# Reshaping a minibinder against a DUF1599 protein

The surface covered by the binder was a broad, mostly nonpolar stretch of helices with charged residues along its rim. It belonged to a DUF1599 domain-containing protein from Peptoniphilus, and the binder was a 79-residue, three-helix miniprotein.

Target: MGREEREEQFLENYENTLEELANTFFVKNERYGNSFTDTIEDYGLVASIVRLTDKFNRMTTLYKNKELDCDDEPIIDTMLDMANYLIMTVAYLKNSNGTLKLEEQ

Starting binder: SREEVERSLLILLDKGIAMLAAFLAGASDDESIKTMQDFQQALSNAAEATFAAEDGNENNEEIRAYLKSKREEAERILQ

Here is the predicted structure of the unmutated complex.
Amino acid sequence: MGREEREEQFLENYENTLEELANTFFVKNERYGNSFTDTIEDYGLVASIVRLTDKFNRMTTLYKNKELDCDDEPIIDTMLDMANYLIMTVAYLKNSNGTLKLEEQ
Amino acid sequence: SREEVERSLLILLDKGIAMLAAFLAGASDDESIKTMQDFQQALSNAAEATFAAEDGNENNEEIRAYLKSKREEAERILQ
Repeated sequence: MGREEREEQFLENYENTLEELANTFFVKNERYGNSFTDTIEDYGLVASIVRLTDKFNRMTTLYKNKELDCDDEPIIDTMLDMANYLIMTVAYLKNSNGTLKLEEQ
Repeated sequence: SREEVERSLLILLDKGIAMLAAFLAGASDDESIKTMQDFQQALSNAAEATFAAEDGNENNEEIRAYLKSKREEAERILQ
């Protein structure tokens, strides 16, 4: 596979992955409420860092123990959870700086 | 400061995207570990920015020790 084809495949995968993350967040937020925001408000912003750190260490274990990776918890799911937490944390910070959503309670 | 936290989290997000992209692209073991180490450093930097922004929290020393222990564990696993 040439360089141009690898880049095109990557961009397609990237776009599909972003759509999956957004859909997962939308479904969970509608189904389970806004528990992420509640956690940050209860424990502070560092709670997101702790969760990311725990997920990262789990990912390193799965990466080095490939036999664990193929079952109920593939490494890619852990990576996507970490990415989604980062996006949610940034969205939380932007919302508290600007407009309205935290005030609607 | 809150600005420092935001900047550190955006850097962390950038490193996370690079790590995920390497895994999705089937990168070599060396490249994948490099992106994980870069993410780990960015994570430590974000933690320190958060501690500074919330410097009145008495739990910061305990949490810092926890995060240091977890970083050392992950470094051992990757090497």

All structures and binding outcomes here came from computation, and none was measured. Each round tested replacements in the incumbent, the best binder up to that point.

## Round 1: L9R+E54D+A74Y

Binder L9 lay against target T89, A74 against F56, and E54 hydrogen-bonded to the target's L45 backbone. Together, the replacements were computed to be strongly unfavorable. R9 hydrogen-bonded to target S48, D54 lost its backbone bond, and Y74 reached target T60. A charge among nonpolar side chains, or a ring in an alanine's space, may have been costly.

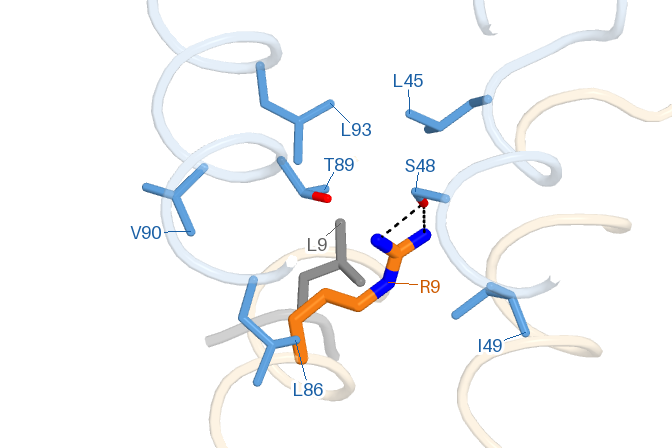
L9R near target S48, I49 and T89, with the old side chain gray, the new one orange and target residues blue. In every panel, a dashed line is a polar contact in that particular model; some don't hold up in repeat predictions, and the text doesn't count them.

## Round 2: Q40N+E54D

Binder Q40 rested on target F56, and E54 on G44 and L45. Shortening both was computed to be neutral. N40 kept its contact, while D54 had no lasting partner. E54D alone therefore seemed unlikely to explain round 1.

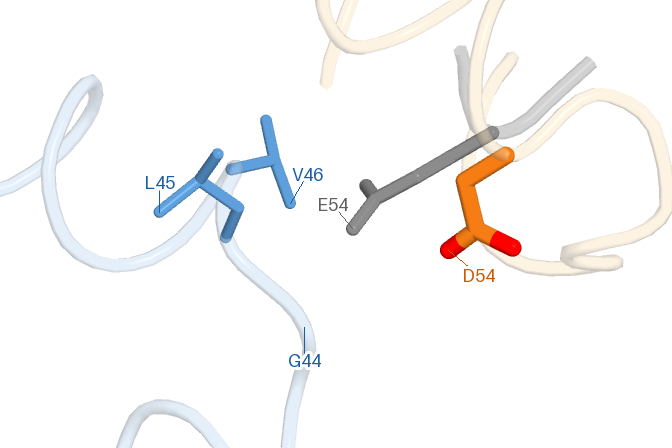
E54D beside target G44, L45 and V46.

## Round 3: A21G+T50S

Binder A21 had no steady target contact; T50 touched target L45 and V46. The pair made no computed difference. G21 stayed out of the interface and S50 kept both neighbors, suggesting that threonine's methyl contributed little.

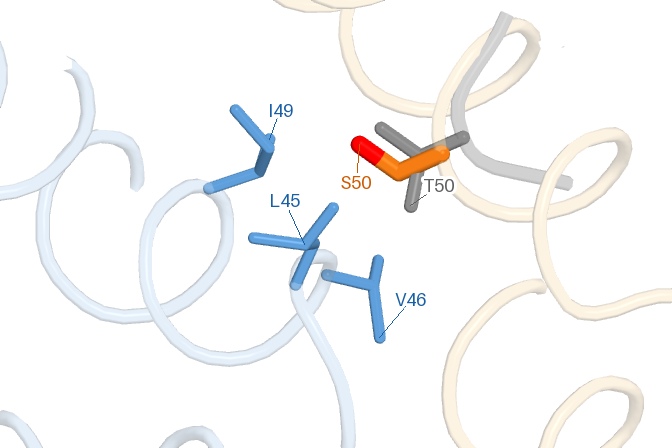
T50S beside target L45, V46 and I49.

## Round 4: A47Y+T50A+L78I

Binder A47 grazed target I49, T50 met L45 and V46, and L78 met T60. This set was computed to be unfavorable. A50 let go of target L45, Y47 still only grazed I49, and I78 retained T60. The bulky tyrosine gained no real contact, but no single cause stood out.

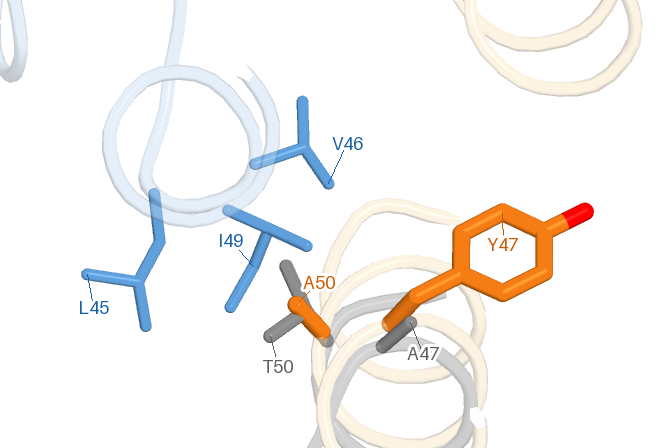
T50A and A47Y near target L45, V46 and I49.

## Round 5: R2K+L10Q+D29N

Binder R2 brushed target L93, L10 leaned on V90, and D29 hydrogen-bonded to Y63. The computed effect was negligible. K2 stayed peripheral and N29 kept the hydrogen bond. Q10 left target V90, but binder L9 picked it up, perhaps compensating.

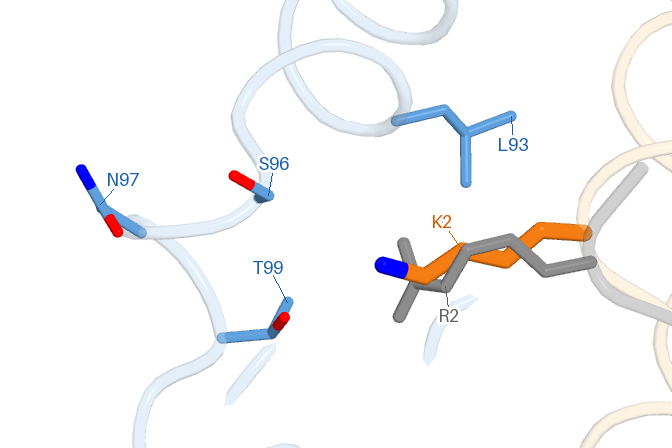
R2K near target L93, S96, N97 and T99.

## Round 6: R2Q+L12A

Binder R2 skimmed target L93, S96 and N97, and L12 sat against L86. The change was computed to be favorable, and this design became the incumbent. Both new residues kept the old partners, while binder L9 gained target V90 and L13 gained A83 and I87. The smaller alanine may have let the first helix settle closer, though neither replacement was tested alone.

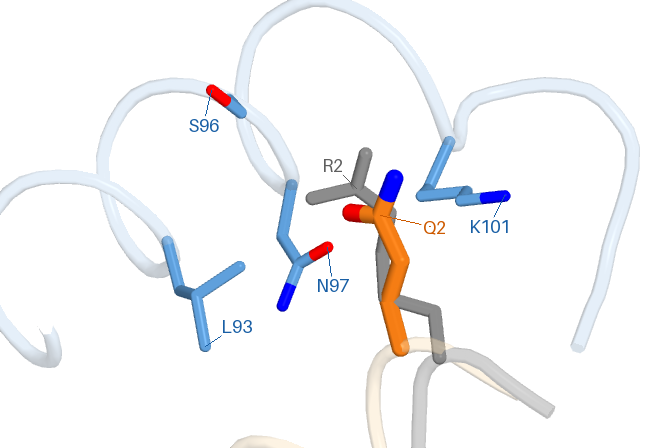
R2Q near target L93, S96 and N97.

## Round 7: L9F+L20A+T50G

Binder L9 contacted target T89 and V90, L20 contacted I76 and M79, and T50 contacted L45 and V46. Computation left this design level with the incumbent. F9 traded target V90 for I49, A20 kept only M79, and G50 made little contact. New contacts, including binder L67 with target I49, may have offset the losses.

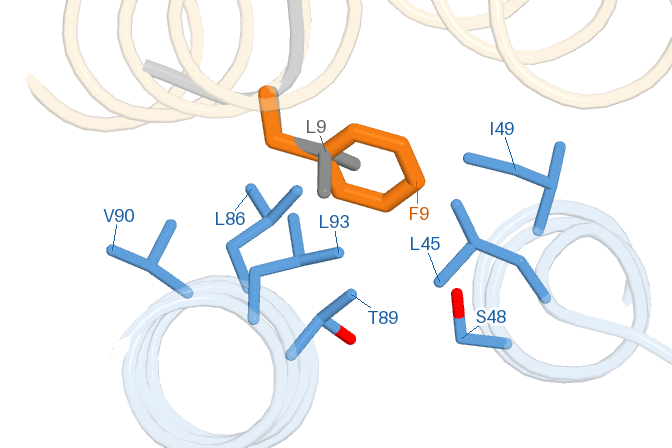
L9F near target I49, T89 and V90.

## Round 8: A12V+L20F+E54T

Binder A12 faced target L86, L20 faced I76 and M79, and E54 bonded to the L45 backbone. The computed outcome was unfavorable. V12 kept its partner, F20 shifted toward target M59 and M82, and T54 lost contact. Binder V5, E6 and L9 also lost interactions, so added bulk may have displaced the first helix.

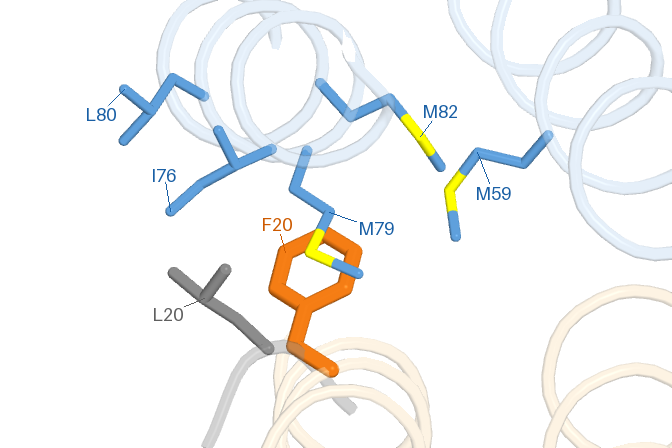
L20F among target M59, I76, M79 and M82.

## Round 9: E6L+E73Q

Binder E6 formed a salt bridge with target K94, and E73 barely reached target N57. Replacing them was computed to be neutral. L6 lay on target V90 and L93, apparently an even exchange for the ion pair, while Q73 remained marginal.

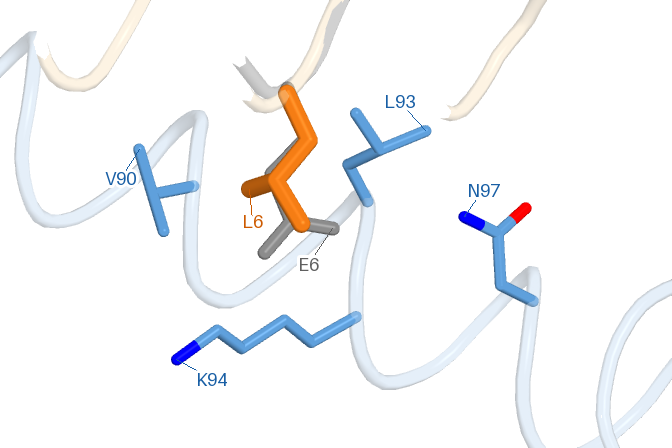
E6L near target V90, L93 and K94.

## Round 10: L24E+S32K+T50V

Binder L24 touched target I76, S32 touched Y63, and T50 touched L45 and V46. This combination was computed to be favorable and took over as the incumbent. V50 added target I49, plausibly because a methyl suited that nonpolar patch better than threonine's hydroxyl. K32 formed a salt bridge with target D72. However, K32 also neared target K66, and E24 neared target E20, both like-charge pairings, so not every replacement necessarily helped.

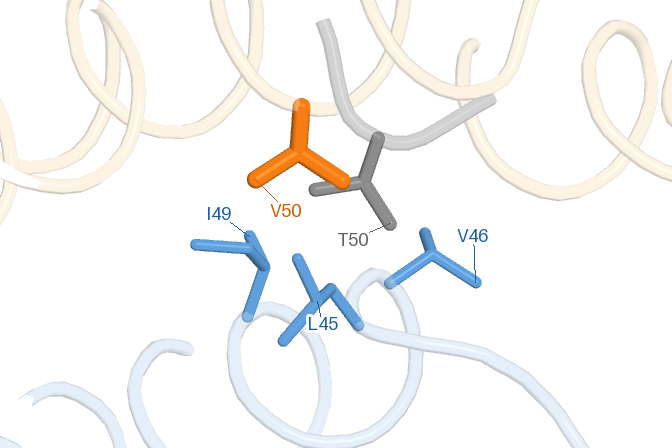
T50V beside target L45, V46 and I49.

## Round 11: L13M+K32L+A74H

Binder L13 nestled among target A83, L86 and I87, K32 paired with D72, and A74 faced F56. The set was computed to be unfavorable. M13 exchanged target A83 for V90, L32 lost the salt bridge, and H74 reached T60. Binder L10 and A12 lost their contacts too. As in round 1, a ring at position 74 accompanied a setback, possibly through crowding.

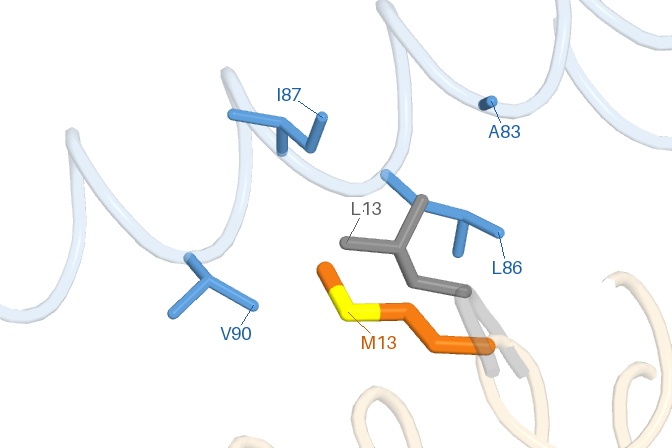
L13M among target A83, L86, I87 and V90.

## Round 12: E54Q+N57Q

Binder E54 hydrogen-bonded to the backbone of target L45 and V46, and the binder's loop residue N57 grazed target Y43. No real change was computed. Q54 retained only glancing contact and Q57 nothing steady, again suggesting that those backbone bonds were dispensable.

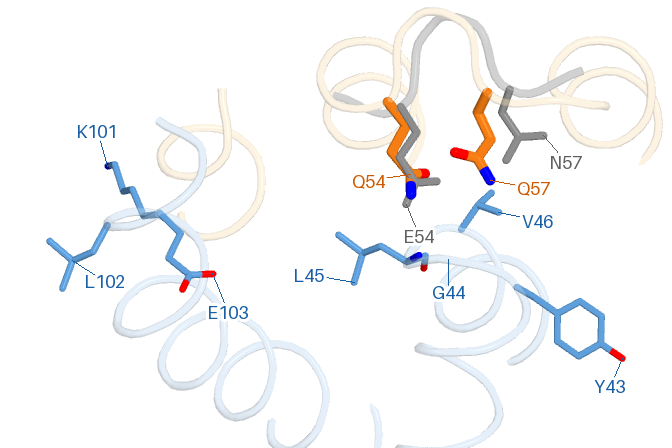
E54Q and N57Q near target Y43, G44, L45 and V46.

## Round 13: L20Y+Q40L

Binder L20 lay on target I76 and M79, and Q40 on F56. In computation, the variant matched the incumbent. Y20 swapped target M79 for L80, and L40 stayed on F56. Position 20 could apparently hold a ring, so ring size alone was a poor explanation for round 8.

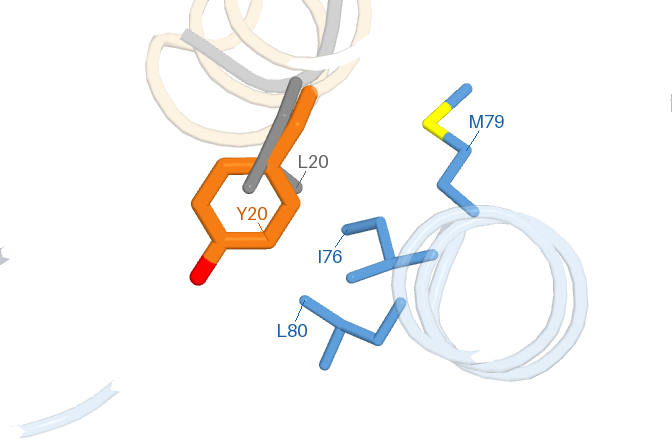
L20Y near target I76, M79 and L80.

## Round 14: Q2R+M36Q+Q40L

Binder Q2 hydrogen-bonded to the target's L93 backbone, M36 spanned F56, M59 and Y63, and Q40 met F56. The result was computed to be neutral. R2 kept the backbone bond, and Q36 and L40 kept their partners. This tolerance of arginine hinted that L12A had mattered more in round 6.

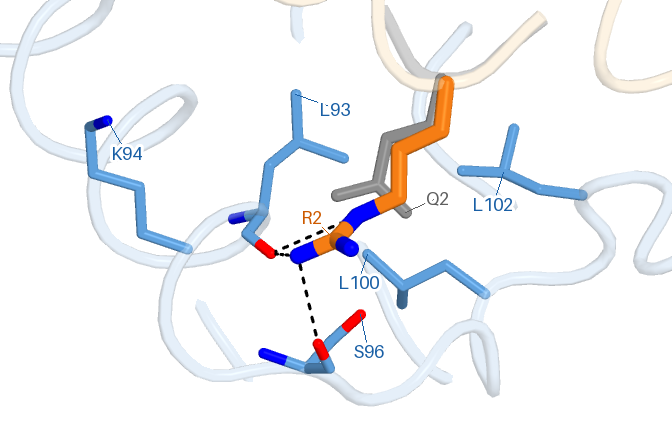
Q2R near target L93 and L102.

## Round 15: E6L+E73T

Binder E6 touched target L93 and paired with K94, while E73 brushed target N57. Computation found the pair neither favorable nor unfavorable. L6 added target V90 and T73 stayed peripheral. Nonpolar contact again seemed to substitute for the salt bridge.

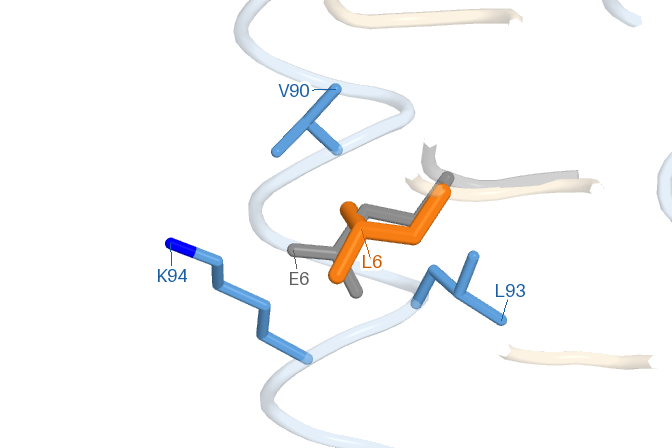
E6L beside target V90, L93 and K94.

## Round 16: F23Y+A52I

Binder F23 sat among target Y63, I75 and M79; A52 had no stable partner. The computed standing was essentially unchanged. Y23 added a hydrogen bond to target D69, and I52 stayed clear. Binder K32 lost both its salt bridge and its like-charge neighbor, so these polar changes may have canceled.

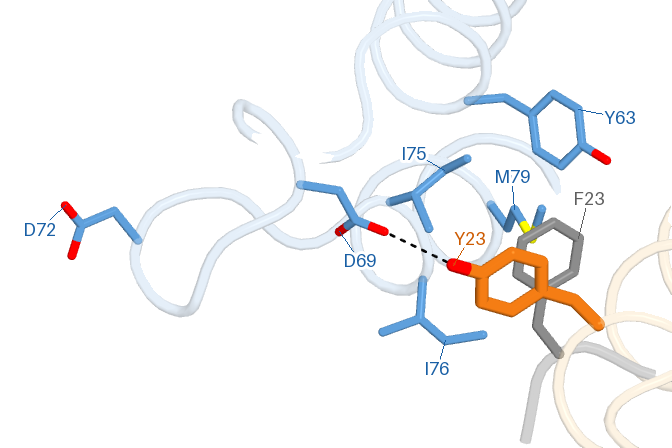
F23Y near target Y63, D69, I75 and M79.

## Round 17: D29E+M36Q+K70L

Binder D29 bonded to target Y63 and K66, M36 covered F56, M59 and Y63, and K70 lay along T53 and N57. These replacements were computed to be neutral. E29 lost the K66 salt bridge, Q36 kept its neighbors, and L70 added target D54. Position 70 still hydrogen-bonded to target N57 through its backbone, which may explain its tolerance.

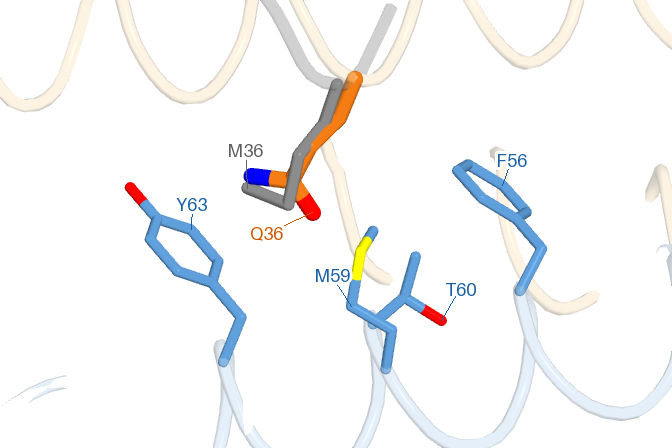
M36Q near target F56, M59 and Y63.

## Round 18: E54D+D55P

Binder E54 held the backbone of target L45 and V46, while D55, in a binder loop, had no steady contact. The computed outcome was a tie, and the incumbent stayed. Neither new residue engaged the target, consistent with an undemanding edge of the interface.

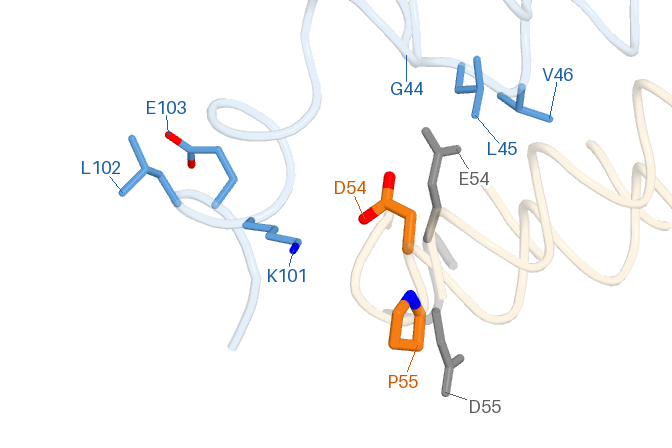
E54D and D55P near target G44, L45 and V46.

## The resulting design

The best design overall came from round 10 and carried R2Q+L12A+L24E+S32K+T50V. It was computed to be far more favorable than the starting binder, with a confidently predicted interface.

Final binder: SQEEVERSLLIALDKGIAMLAAFEAGASDDEKIKTMQDFQQALSNAAEAVFAAEDGNENNEEIRAYLKSKREEAERILQ

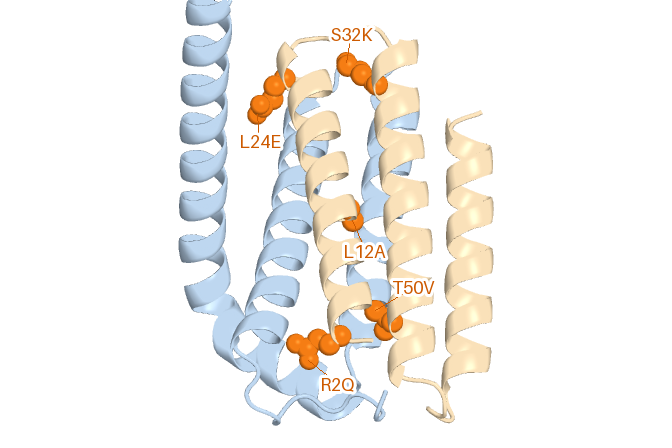
The final complex, with the target pale blue, the binder pale orange and side chains that differ from the start as orange spheres.

## What the target wanted

The predictions favored broad nonpolar coverage. Binder L9, a small A12 and L13 covered the patch around target L86. Binder M19, L20 and an aromatic residue at 23 covered target M79, while M36, F39 and A74 met target F56. Binder V50, F51, I63 and L67 covered the region from target L45 to T53, with valine the most promising residue tried at 50. Several of these positions were never varied, so their importance was inferred from contacts alone.

At the rim, the predictions accepted polar residues at binder 29 and 32 near target Y63, but no single salt bridge appeared essential. Binder positions 2, 6, 40, 54 and 73 tolerated alternatives.

The predictions argued against arginine at binder 9, added bulk at 12 or 47, methionine at 13 and rings at 74. Each appeared only alongside other replacements, so these remained cautions rather than isolated effects.